Designing an antibody Fv against a cyanobacterial adenylyltransferase

The target is a probable nicotinate-nucleotide adenylyltransferase from Cyanobacteriota.

Target sequence: MRVALFGTSADPPTSGHLAILCWLSQRFDWVAVWAADNPFKPQQTPLEHRSEMLRLLVEEMPQQNVGFHPELSSYRTLETVEKAKQRWGEGVDLTLVIGSDLISQLPRWYQVKDLLQQVQLLVVPRPGYAIENDNIEGLRQLGGTIAIADLTGLDVSSTAYRKNGDTQVLTPLIQAYIHQQHLYKCQDAPKEKLSIR

Starting Fv, numbered sequentially along each chain: VH: QVQLVQSGAEVKKPGASVKVSCKASGYNFTVYRMNWVRQAPRQGLEWMGMILPLSGTTRYAQKFKDRVTMTRDTSTSTVYMELSSLRSEDTAVYYCARFNKDSPESLGKQYWGQGTLVTVSS VL: DIVMTQTPLSLSVTPGQPASISCRSSESVQHSEALTFLYWYLHKPGQPPQLLIYLASNRASGVPDRFSGSGSGTDFTLKISRVEAEDVGVYYCMQNLGIFPTFGGGTKVEIK

Computed backbone of the complex, before any changes:
């Protein structure tokens, strides 16, 4: 069984995350996704809300092979891999999905050489984060097997929503949750006009 | 413990509408989709559609798209399925159901309401 | 929509004898070598549909081991190794790979 492991900050989840999950669902037997903390990002919406929003996004998807897996979350990705093997067996074929924004940080991860012996890497291009050949070769020298997702980069991001209030990057379900829970209130409602009732 | 409790049996005339309720308990109602499936004597089991209660987002099977409306009341944890322009072939038992897709092994876990008989007769 | 075709339409079985039900889909319902989104149900009057088999070959919790599912791609089989009186009802296959889940037409199983 080939499993894609996709931990994402999802602050909030966007149509870009939806596009990535749809792309993964077509290429893997199972897609496991969870909300994760980025240790290099000190101010995030609480994990409880990001997790709930991401679960909603997954629940909205018609694909039956995309699941929400909060039990896989860990500050150490090698622990996530151990949990996945405990759940699906030692012979499971794991692919770790990372955004291009994490490539430069990856060599500093806990026991990265051991991690790279146990997973394939799939890099998803992100706007504003160029994939540098030197960084990819550095990961290969650490023992990594790396592929780059043939996914047209989407100029939709959680940052665009947080900074500019651009609700067009959000699904209707995520917008409803944000409104119900009063999240991201510093983006002024007068800057965004709802086009529907 | 997850429970789905449906409204009672109904008798309708052709051309009327019926609205069946399904009250959920034992889980976070607003964030899981609810499916509707009917069993008709001659057509068997048919998936009718689903609703995600938080947003009200729906998806309907093509056969029912023009006649079915699914709604919810989040304050009572209840979903509704309304079928309009009833015909005799709409005589069926209507079920609400929550399917689980959290993991490959959980695809075998499903929660079903007790069913609601709708009889369409002249 | 993916059309599911079951054969036979009915079975009359002597108790203790095996039964076999076929299901064919108009398109592949196999996502991969590991995952096939095909399900088998038993429906008895007055009860909700009971899930018997998920992902083509896995028995749902509490389902006796006399029930087994097999097949791949477009062709699937439910087998009952020894039919018992409580196995009477209408059996349905269902696919859940497509955007719209669809059921087969059903196979009625009766005791001779």
């Amino acid at each position: 069984m080939r499993v894609a492991l996709f931990g994402t900050s999802a602050d909030p989840p966007t149509s870009g995350h939806l596009a990535i999950l749809c792309w993964l669902s077509q290429r893997f037997d199972w897609v496991a996704v969870w909300a994760a903390d980025n240790p290099f990002k000190p101010q995030q919406t609480p994990l409880e809300h990001r997790s709930e929003m991401l679960r909603l996004l997954v629940e909205e998807m018609p694909q039956q092979n995309v699941g929400f897996h909060p039990e896989l979350s860990s500050y150490r990705t090698l622990e996530t891999v151990e949990k996945a093997k405990q759940r699906w067996g030692e012979g499971v074929d794991l692919t770790l999905v990372i955004g291009s924004d994490l490539i430069s940080q990856l060599p500093r991860w806990y026991q990265v050489k051991d991690l790279l012996q146990q997973v394939q890497l799939l890099v998803v291009p992100r706007p504003g984060y160029a994939i540098e050949n030197d960084n990819i070769e550095g990961l290969r020298q650490l023992g990594g097997t790396i592929a780059i997702a043939d996914l047209t980069g989407l100029d939709v991001s959680s940052t665009a929503y947080r900074k500019n209030g651009d609700t067009q990057v959000l699904t209707p379900l995520i917008q409803a949750y944000i409104h119900q829970q009063h999240l991201y209130k510093c983006q002024d409602a007068p800057k965004e006009k709802l086009s529907i009732r | 413990q997850v429970q789905l409790v449906q409204s009672g049996a109904e008798v309708k005339k052709p051309g009327a509408s019926v609205k069946v309720s399904c009250k959920a308990s034992g889980y976070n109602f607003t964030v899981y989709r609810m499916n509707w499936v009917r069993q008709a004597p001659r057509q068997g089991l048919e998936w009718m559609g689903m609703i995600l209660p938080l947003s009200g987002t729906t998806r309907y099977a093509q056969k029912f798209k023009d006649r079915v409306t699914m709604t919810r009341d989040t304050s009572t944890s209840t979903v509704y399925m309304e079928l309009s322009s009833l015909r005799s072939e709409d005589t069926a038992v209507y079920y609400c159901a929550r399917f689980n897709k959290d993991s490959p092994e959980s695809l075998g876990k499903q929660y079903w309401g007790q069913g609601t008989l709708v009889t369409v007769s002249s | 929509d993916i059309v599911m075709t079951q054969t036979p339409l009915s079975l009359s079985v002597t108790p203790g004898q095996p039964a076999s039900i076929s299901c064919r889909s108009s398109e592949s319902v196999q996502h991969s070598e590991a995952l096939t989104f095909l399900y088998w149900y038993l429906h008895k009057p007055g009860q909700p549909p009971q899930l018997l088999i998920y992902l083509a070959s896995n028995r749902a919790s509490g389902v006796p081991d006399r029930f087994s599912g097999s097949g791949s791609g477009t062709d699937f089989t439910l087998k009952i190794s020894r039919v018992e009186a409580e196995d009477v009802g209408v059996y349905y296959c269902m696919q859940n790979l497509g955007i719209f889940p669809t059921f087969g037409g059903g196979t009625k199983v009766e005791i001779k």

All structures and binding outcomes here are computed predictions rather than measurements.

1. Does VH V31W improve or worsen binding to the target? Prediction: It improves binding. In CDR-H1, valine rests against target E52, R55 and L56. Tryptophan gives up L56 but keeps the others and hydrogen-bonds to E52, which VH N28 stops doing. Elsewhere, VL H31 gains contact with target Q26 and VL A34 leaves target M1. A broad ring with an NH donor probably suits this charged stretch of helix. The replacement enters the baseline.

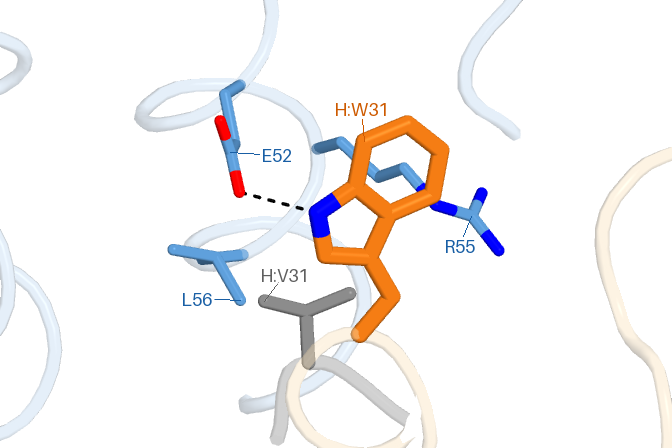
VH V31W beside target E52, R55 and L56, with the old side chain gray, the new one orange and target residues blue. In every panel, a dashed line is a polar contact in that particular model; the description keeps to bonds found in a majority of the models.

2. Is VL F37R something I'd regret ordering, binding-wise? Prediction: Probably; binding gets much worse. The CDR-L1 phenylalanine lies against target Q64 and N65. With arginine, the complex cannot be modelled reliably, so the new contacts are unknown. A flexible, charged chain may be a poor substitute for a flat ring against these amides. The baseline keeps F37.

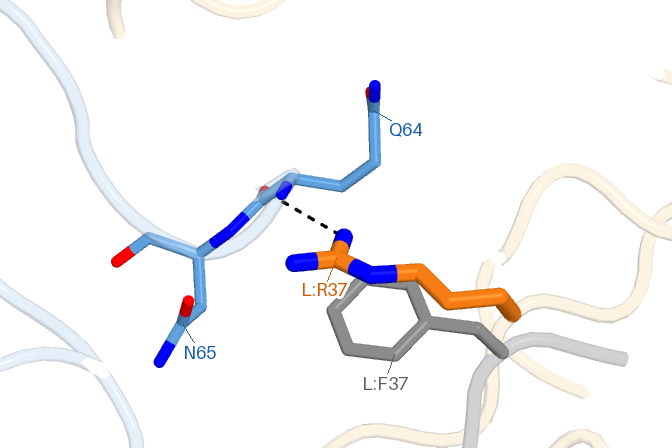
VL F37R with target Q64 and N65.

3. Would VH S55R hurt how this binder sticks to the target? Prediction: Yes, it is expected to hurt. The CDR-H2 serine touches target L173, and arginine reaches P172 as well. Although VL A34 regains target M1, packing is lost between VH Y32 and target R55, VH L54 and target Y177, and VH K101 and target V58. The larger residue seems to unsettle more than it adds, and serine stays.

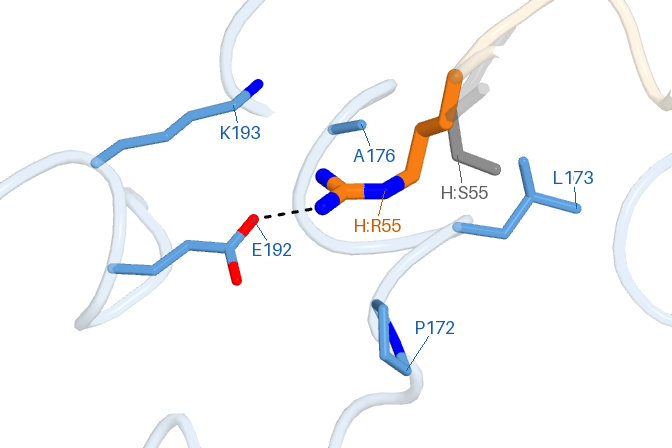
VH S55R with target P172, L173, A176, E192 and K193.

4. Does VH D102E disrupt the binder's association with the target? Prediction: Yes, association is weakened. In the baseline, this CDR-H3 aspartate forms a salt bridge with target R55, while its backbone hydrogen-bonds to target H69. Glutamate keeps only the backbone bond, and VH Y32 stops packing against target R55. The charge is unchanged, so the extra methylene probably misplaces the carboxylate. Aspartate is retained.

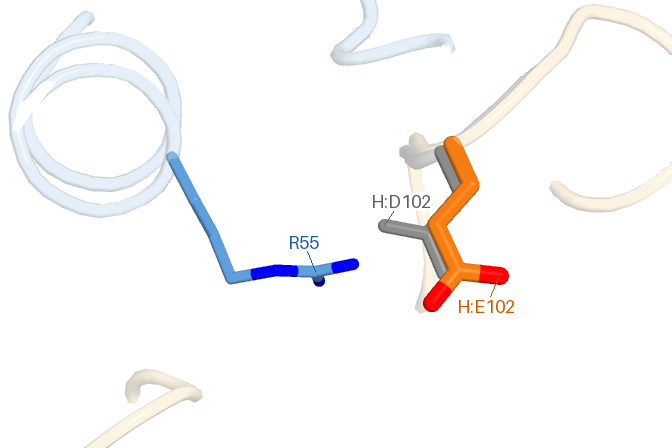
VH D102E with target R55.

5. What is the verdict on VL N96H: tighter, looser or the same binding? Prediction: Tighter. The CDR-L3 asparagine both packs against and hydrogen-bonds to target Q64, whereas histidine only packs. VL I99 gains contact with target P62, while VH K101 loses its packing against target V58 and VL H31 leaves target Q26. The ring may fit this target loop better, but the contacts do not clearly explain the gain. Histidine joins VH W31 in the baseline.

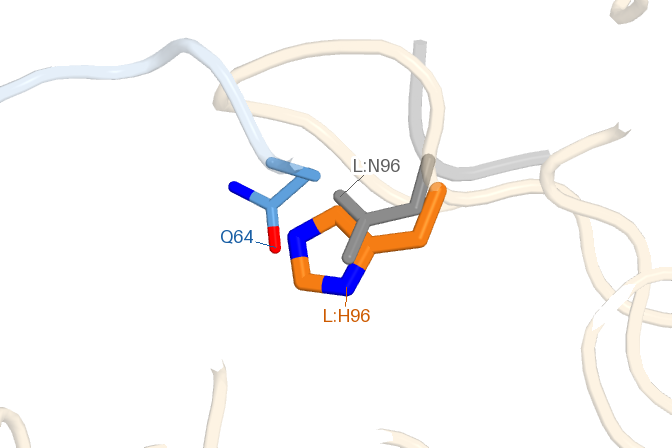
VL N96H with target Q64.

6. If VH K101L goes into the binder, is the complex more or less stable? Prediction: Far less stable. This CDR-H3 lysine hydrogen-bonds to the backbone of target V58, M61 and Q63 and lies along E59 and Q64. The leucine variant yields no trustworthy binding arrangement. Its side chain cannot donate hydrogen bonds to backbone carbonyls, so the replacement probably removes an anchor. Lysine stays.

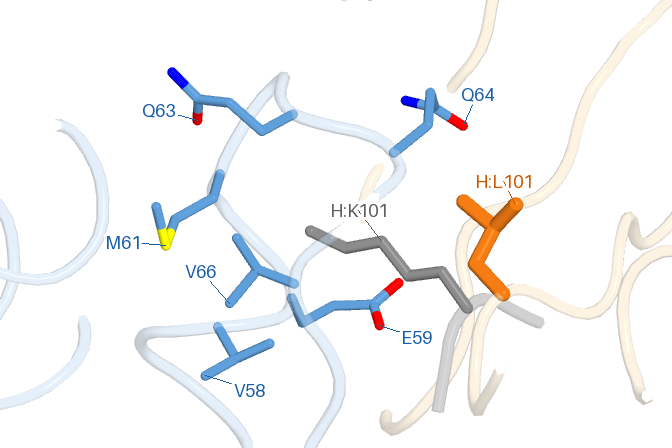
VH K101L with target V58, E59, M61, Q63, Q64 and V66.

7. Can you tell whether VH P104Y improves or worsens binding? Prediction: It worsens binding. The CDR-H3 proline sits against target W30 and W88, while tyrosine touches M1 and W30. Nearby, VH D102 trades its backbone bond to target H69 for one to F68, and VH S103 loses its hydrogen bond to target R87. New contacts, including VH L107 against target W30, do not compensate. Compact, rigid proline may hold the loop in a better shape, and it is kept.

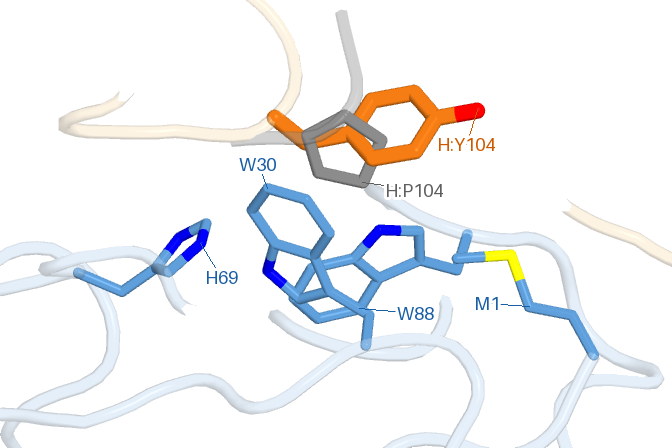
VH P104Y with target M1, W30, H69 and W88.

8. Would I regret ordering VH L54F, as far as binding goes? Prediction: No, it improves binding. In CDR-H2, leucine contacts target L56, L173, A176 and Y177. Phenylalanine covers much the same patch, exchanging A176 for Q180. VH E105 also gains a hydrogen bond to target W88, while VH S55 leaves target L173. The aromatic ring plausibly fills this largely hydrophobic helical surface better. The baseline now includes F54.

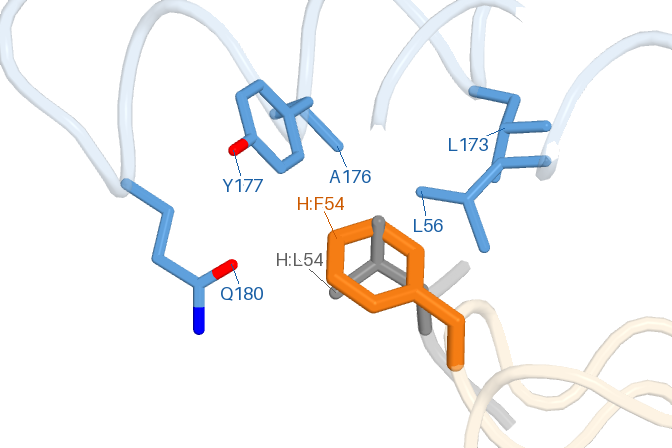
VH L54F with target L56, L173, A176, Y177 and Q180.

9. Would VH K101Q hurt the binder's hold on the target? Prediction: Yes, it should hurt badly. Lysine's hydrogen bonds to the backbone of target V58, M61 and Q63 disappear, and glutamine only grazes the surrounding residues. A new bond from the VL G98 backbone to target Q64 does not make up for this. Together with the leucine variant, this suggests that the site needs lysine's reach and charged tip, with neither neutral polarity nor hydrophobic bulk sufficing. The baseline is unchanged.

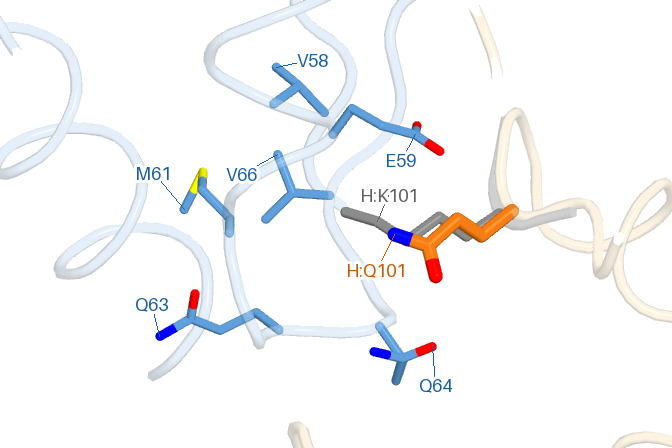
VH K101Q with target V58, E59, M61, Q63, Q64 and V66.

10. Does VH D102S disrupt association with the target? Prediction: Yes, association is weaker. Serine preserves the backbone bond to target H69 but cannot form aspartate's salt bridge with target R55, and VH K101 loses its packing against target Q64. Both serine and glutamate forfeit the bridge, which suggests that charge and length matter together. Aspartate remains.

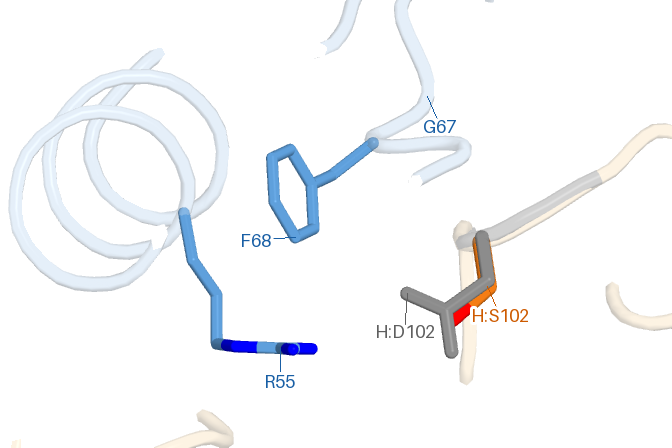
VH D102S with target R55, G67 and F68.

11. Tighter, looser or the same: how does VL S32Y bind? Prediction: About the same. The CDR-L1 serine hydrogen-bonds to target D29. Tyrosine instead bonds to target R2 and lies against R2, R27, F28 and D29. The backbones of VL E33 and A34 gain bonds to target D29, but E33 also brings its negative charge near that aspartate. Repulsion may offset the added contacts, and the baseline keeps serine.

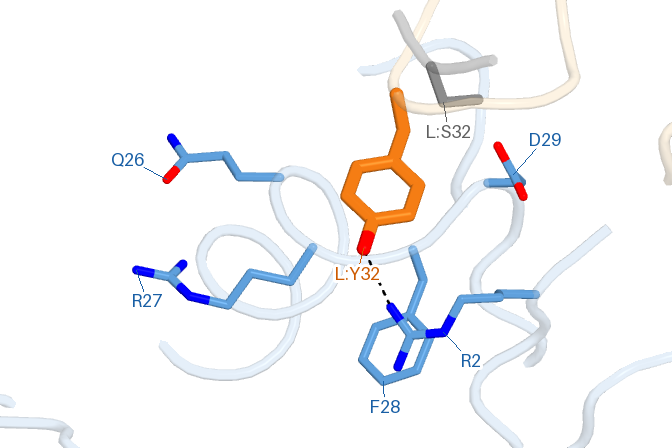
VL S32Y with target R2, Q26, R27, F28 and D29.

12. With VL I99L in the binder, would the complex be more or less stable? Prediction: About equally stable. At this CDR-L3 position, isoleucine and leucine both rest against target P62, and no other contacts change. This nonpolar contact appears to tolerate either branching pattern. The replacement is not carried forward.

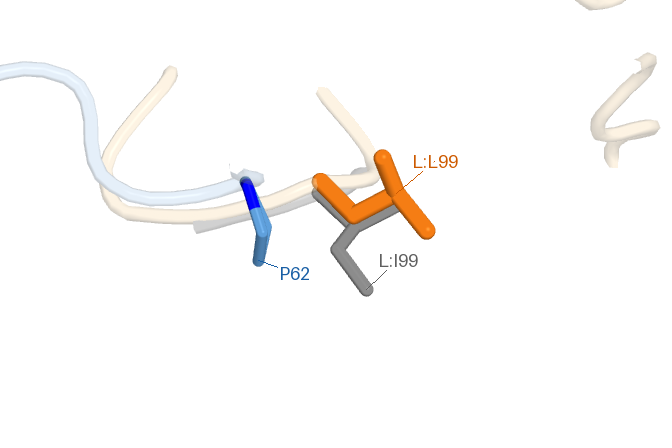
VL I99L with target P62.

13. Can you tell me whether VL H96G improves or worsens binding to the target? Prediction: It worsens binding greatly. Histidine packs against target Q64, which glycine hardly reaches. With histidine ahead of asparagine and glycine far behind histidine, the position seems to reward a side chain that fills the space beside Q64. Glycine may also loosen CDR-L3. Histidine stays in the baseline.

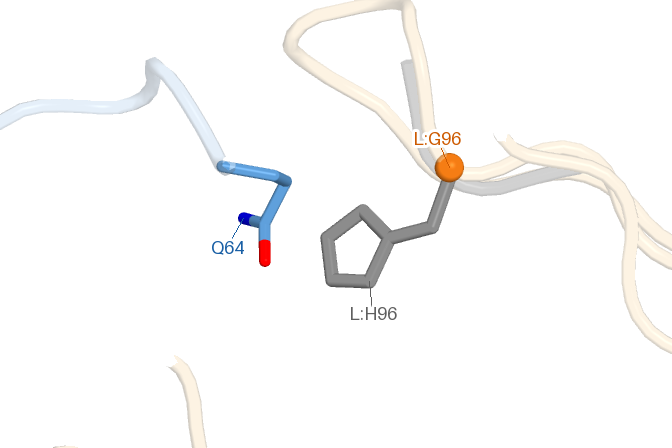
VL H96G with target Q64.

14. Is VL L35G an order I'd regret, in terms of binding? Prediction: Probably; binding falls sharply. The CDR-L1 leucine leans against target D29, and the glycine variant cannot be placed on the target with confidence. That modest contact hardly explains so large an effect, so leucine may also support the loop's shape. It is retained.

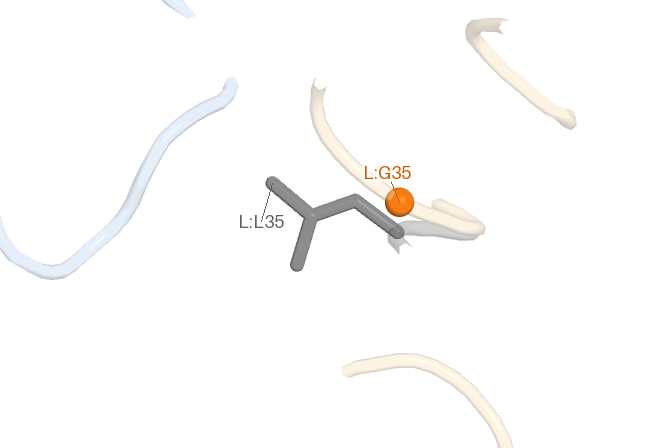
VL L35G, with the old binder superimposed on the new pose and no target residues drawn.

15. Would VH F54T hurt how the binder sticks? Prediction: Yes, it is expected to hurt greatly. Phenylalanine spans target L56, L173, Y177 and Q180, but threonine reaches only L56. VH K101 also loses its packing against target E59 and Q64, and VH D102 its salt bridge with target R55. A small polar residue apparently cannot cover the patch that leucine and phenylalanine occupy. Phenylalanine stays.

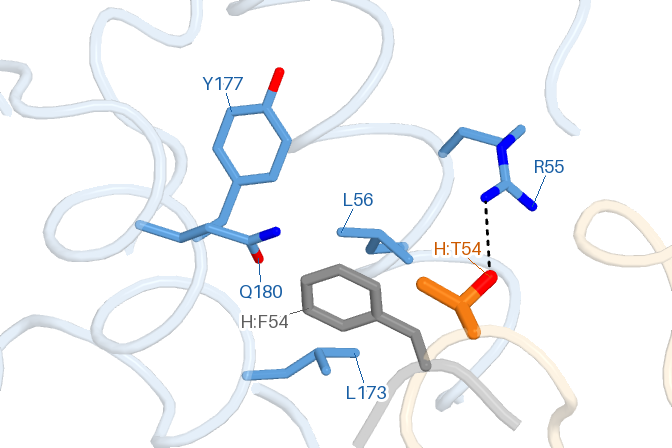
VH F54T with target R55, L56, L173, Y177 and Q180.

The best design overall combines VH V31W/L54F with VL N96H. It is predicted to bind far better than the starting Fv, and its interface is modelled with confidence.

Final sequence: VH: QVQLVQSGAEVKKPGASVKVSCKASGYNFTWYRMNWVRQAPRQGLEWMGMILPFSGTTRYAQKFKDRVTMTRDTSTSTVYMELSSLRSEDTAVYYCARFNKDSPESLGKQYWGQGTLVTVSS VL: DIVMTQTPLSLSVTPGQPASISCRSSESVQHSEALTFLYWYLHKPGQPPQLLIYLASNRASGVPDRFSGSGSGTDFTLKISRVEAEDVGVYYCMQHLGIFPTFGGGTKVEIK

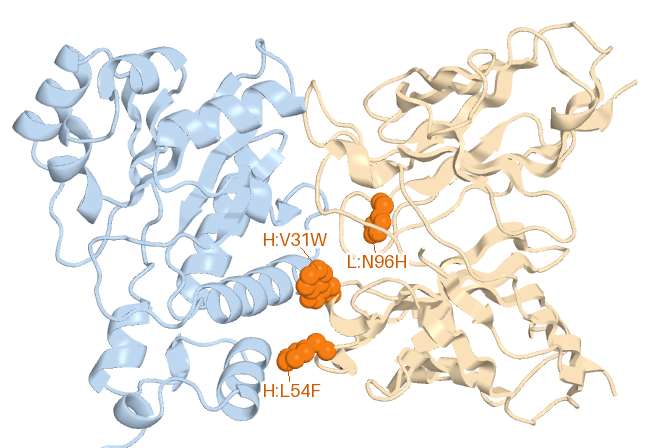
The whole final complex, with the target pale blue, the binder pale orange and side chains that differ from the start as orange spheres.

Against this target, the predictions favor precisely placed charges in CDR-H3 and rings at selected packing sites. VH 101 does best as lysine, bonding to the backbone of target V58, M61 and Q63, and VH 102 as aspartate, pairing with target R55. Tryptophan at VH 31 suits target E52 and R55, while phenylalanine at VH 54 covers the patch around target L56, L173 and Y177. VL F37 and H96 supply rings against target Q64. Proline is favored at VH 104, beside target W30 and W88, and leucine at VL 35, beside target D29. VH R33 and E105 form modelled salt bridges with target E59 and R87, respectively, though no variant tests them.

The predictions argue against neutralizing VH K101 or D102, lengthening that aspartate, swapping VH F54 for a small polar residue, or putting glycine at VL 35 or 96. Size alone is no guide: arginine at VH 55 or VL 37 and tyrosine at VH 104 all lower predicted binding, and the wider contacts of tyrosine at VL 32 bring no clear gain. Larger side chains appear to help where they fit the local surface and leave the polar anchors of CDR-H3 intact.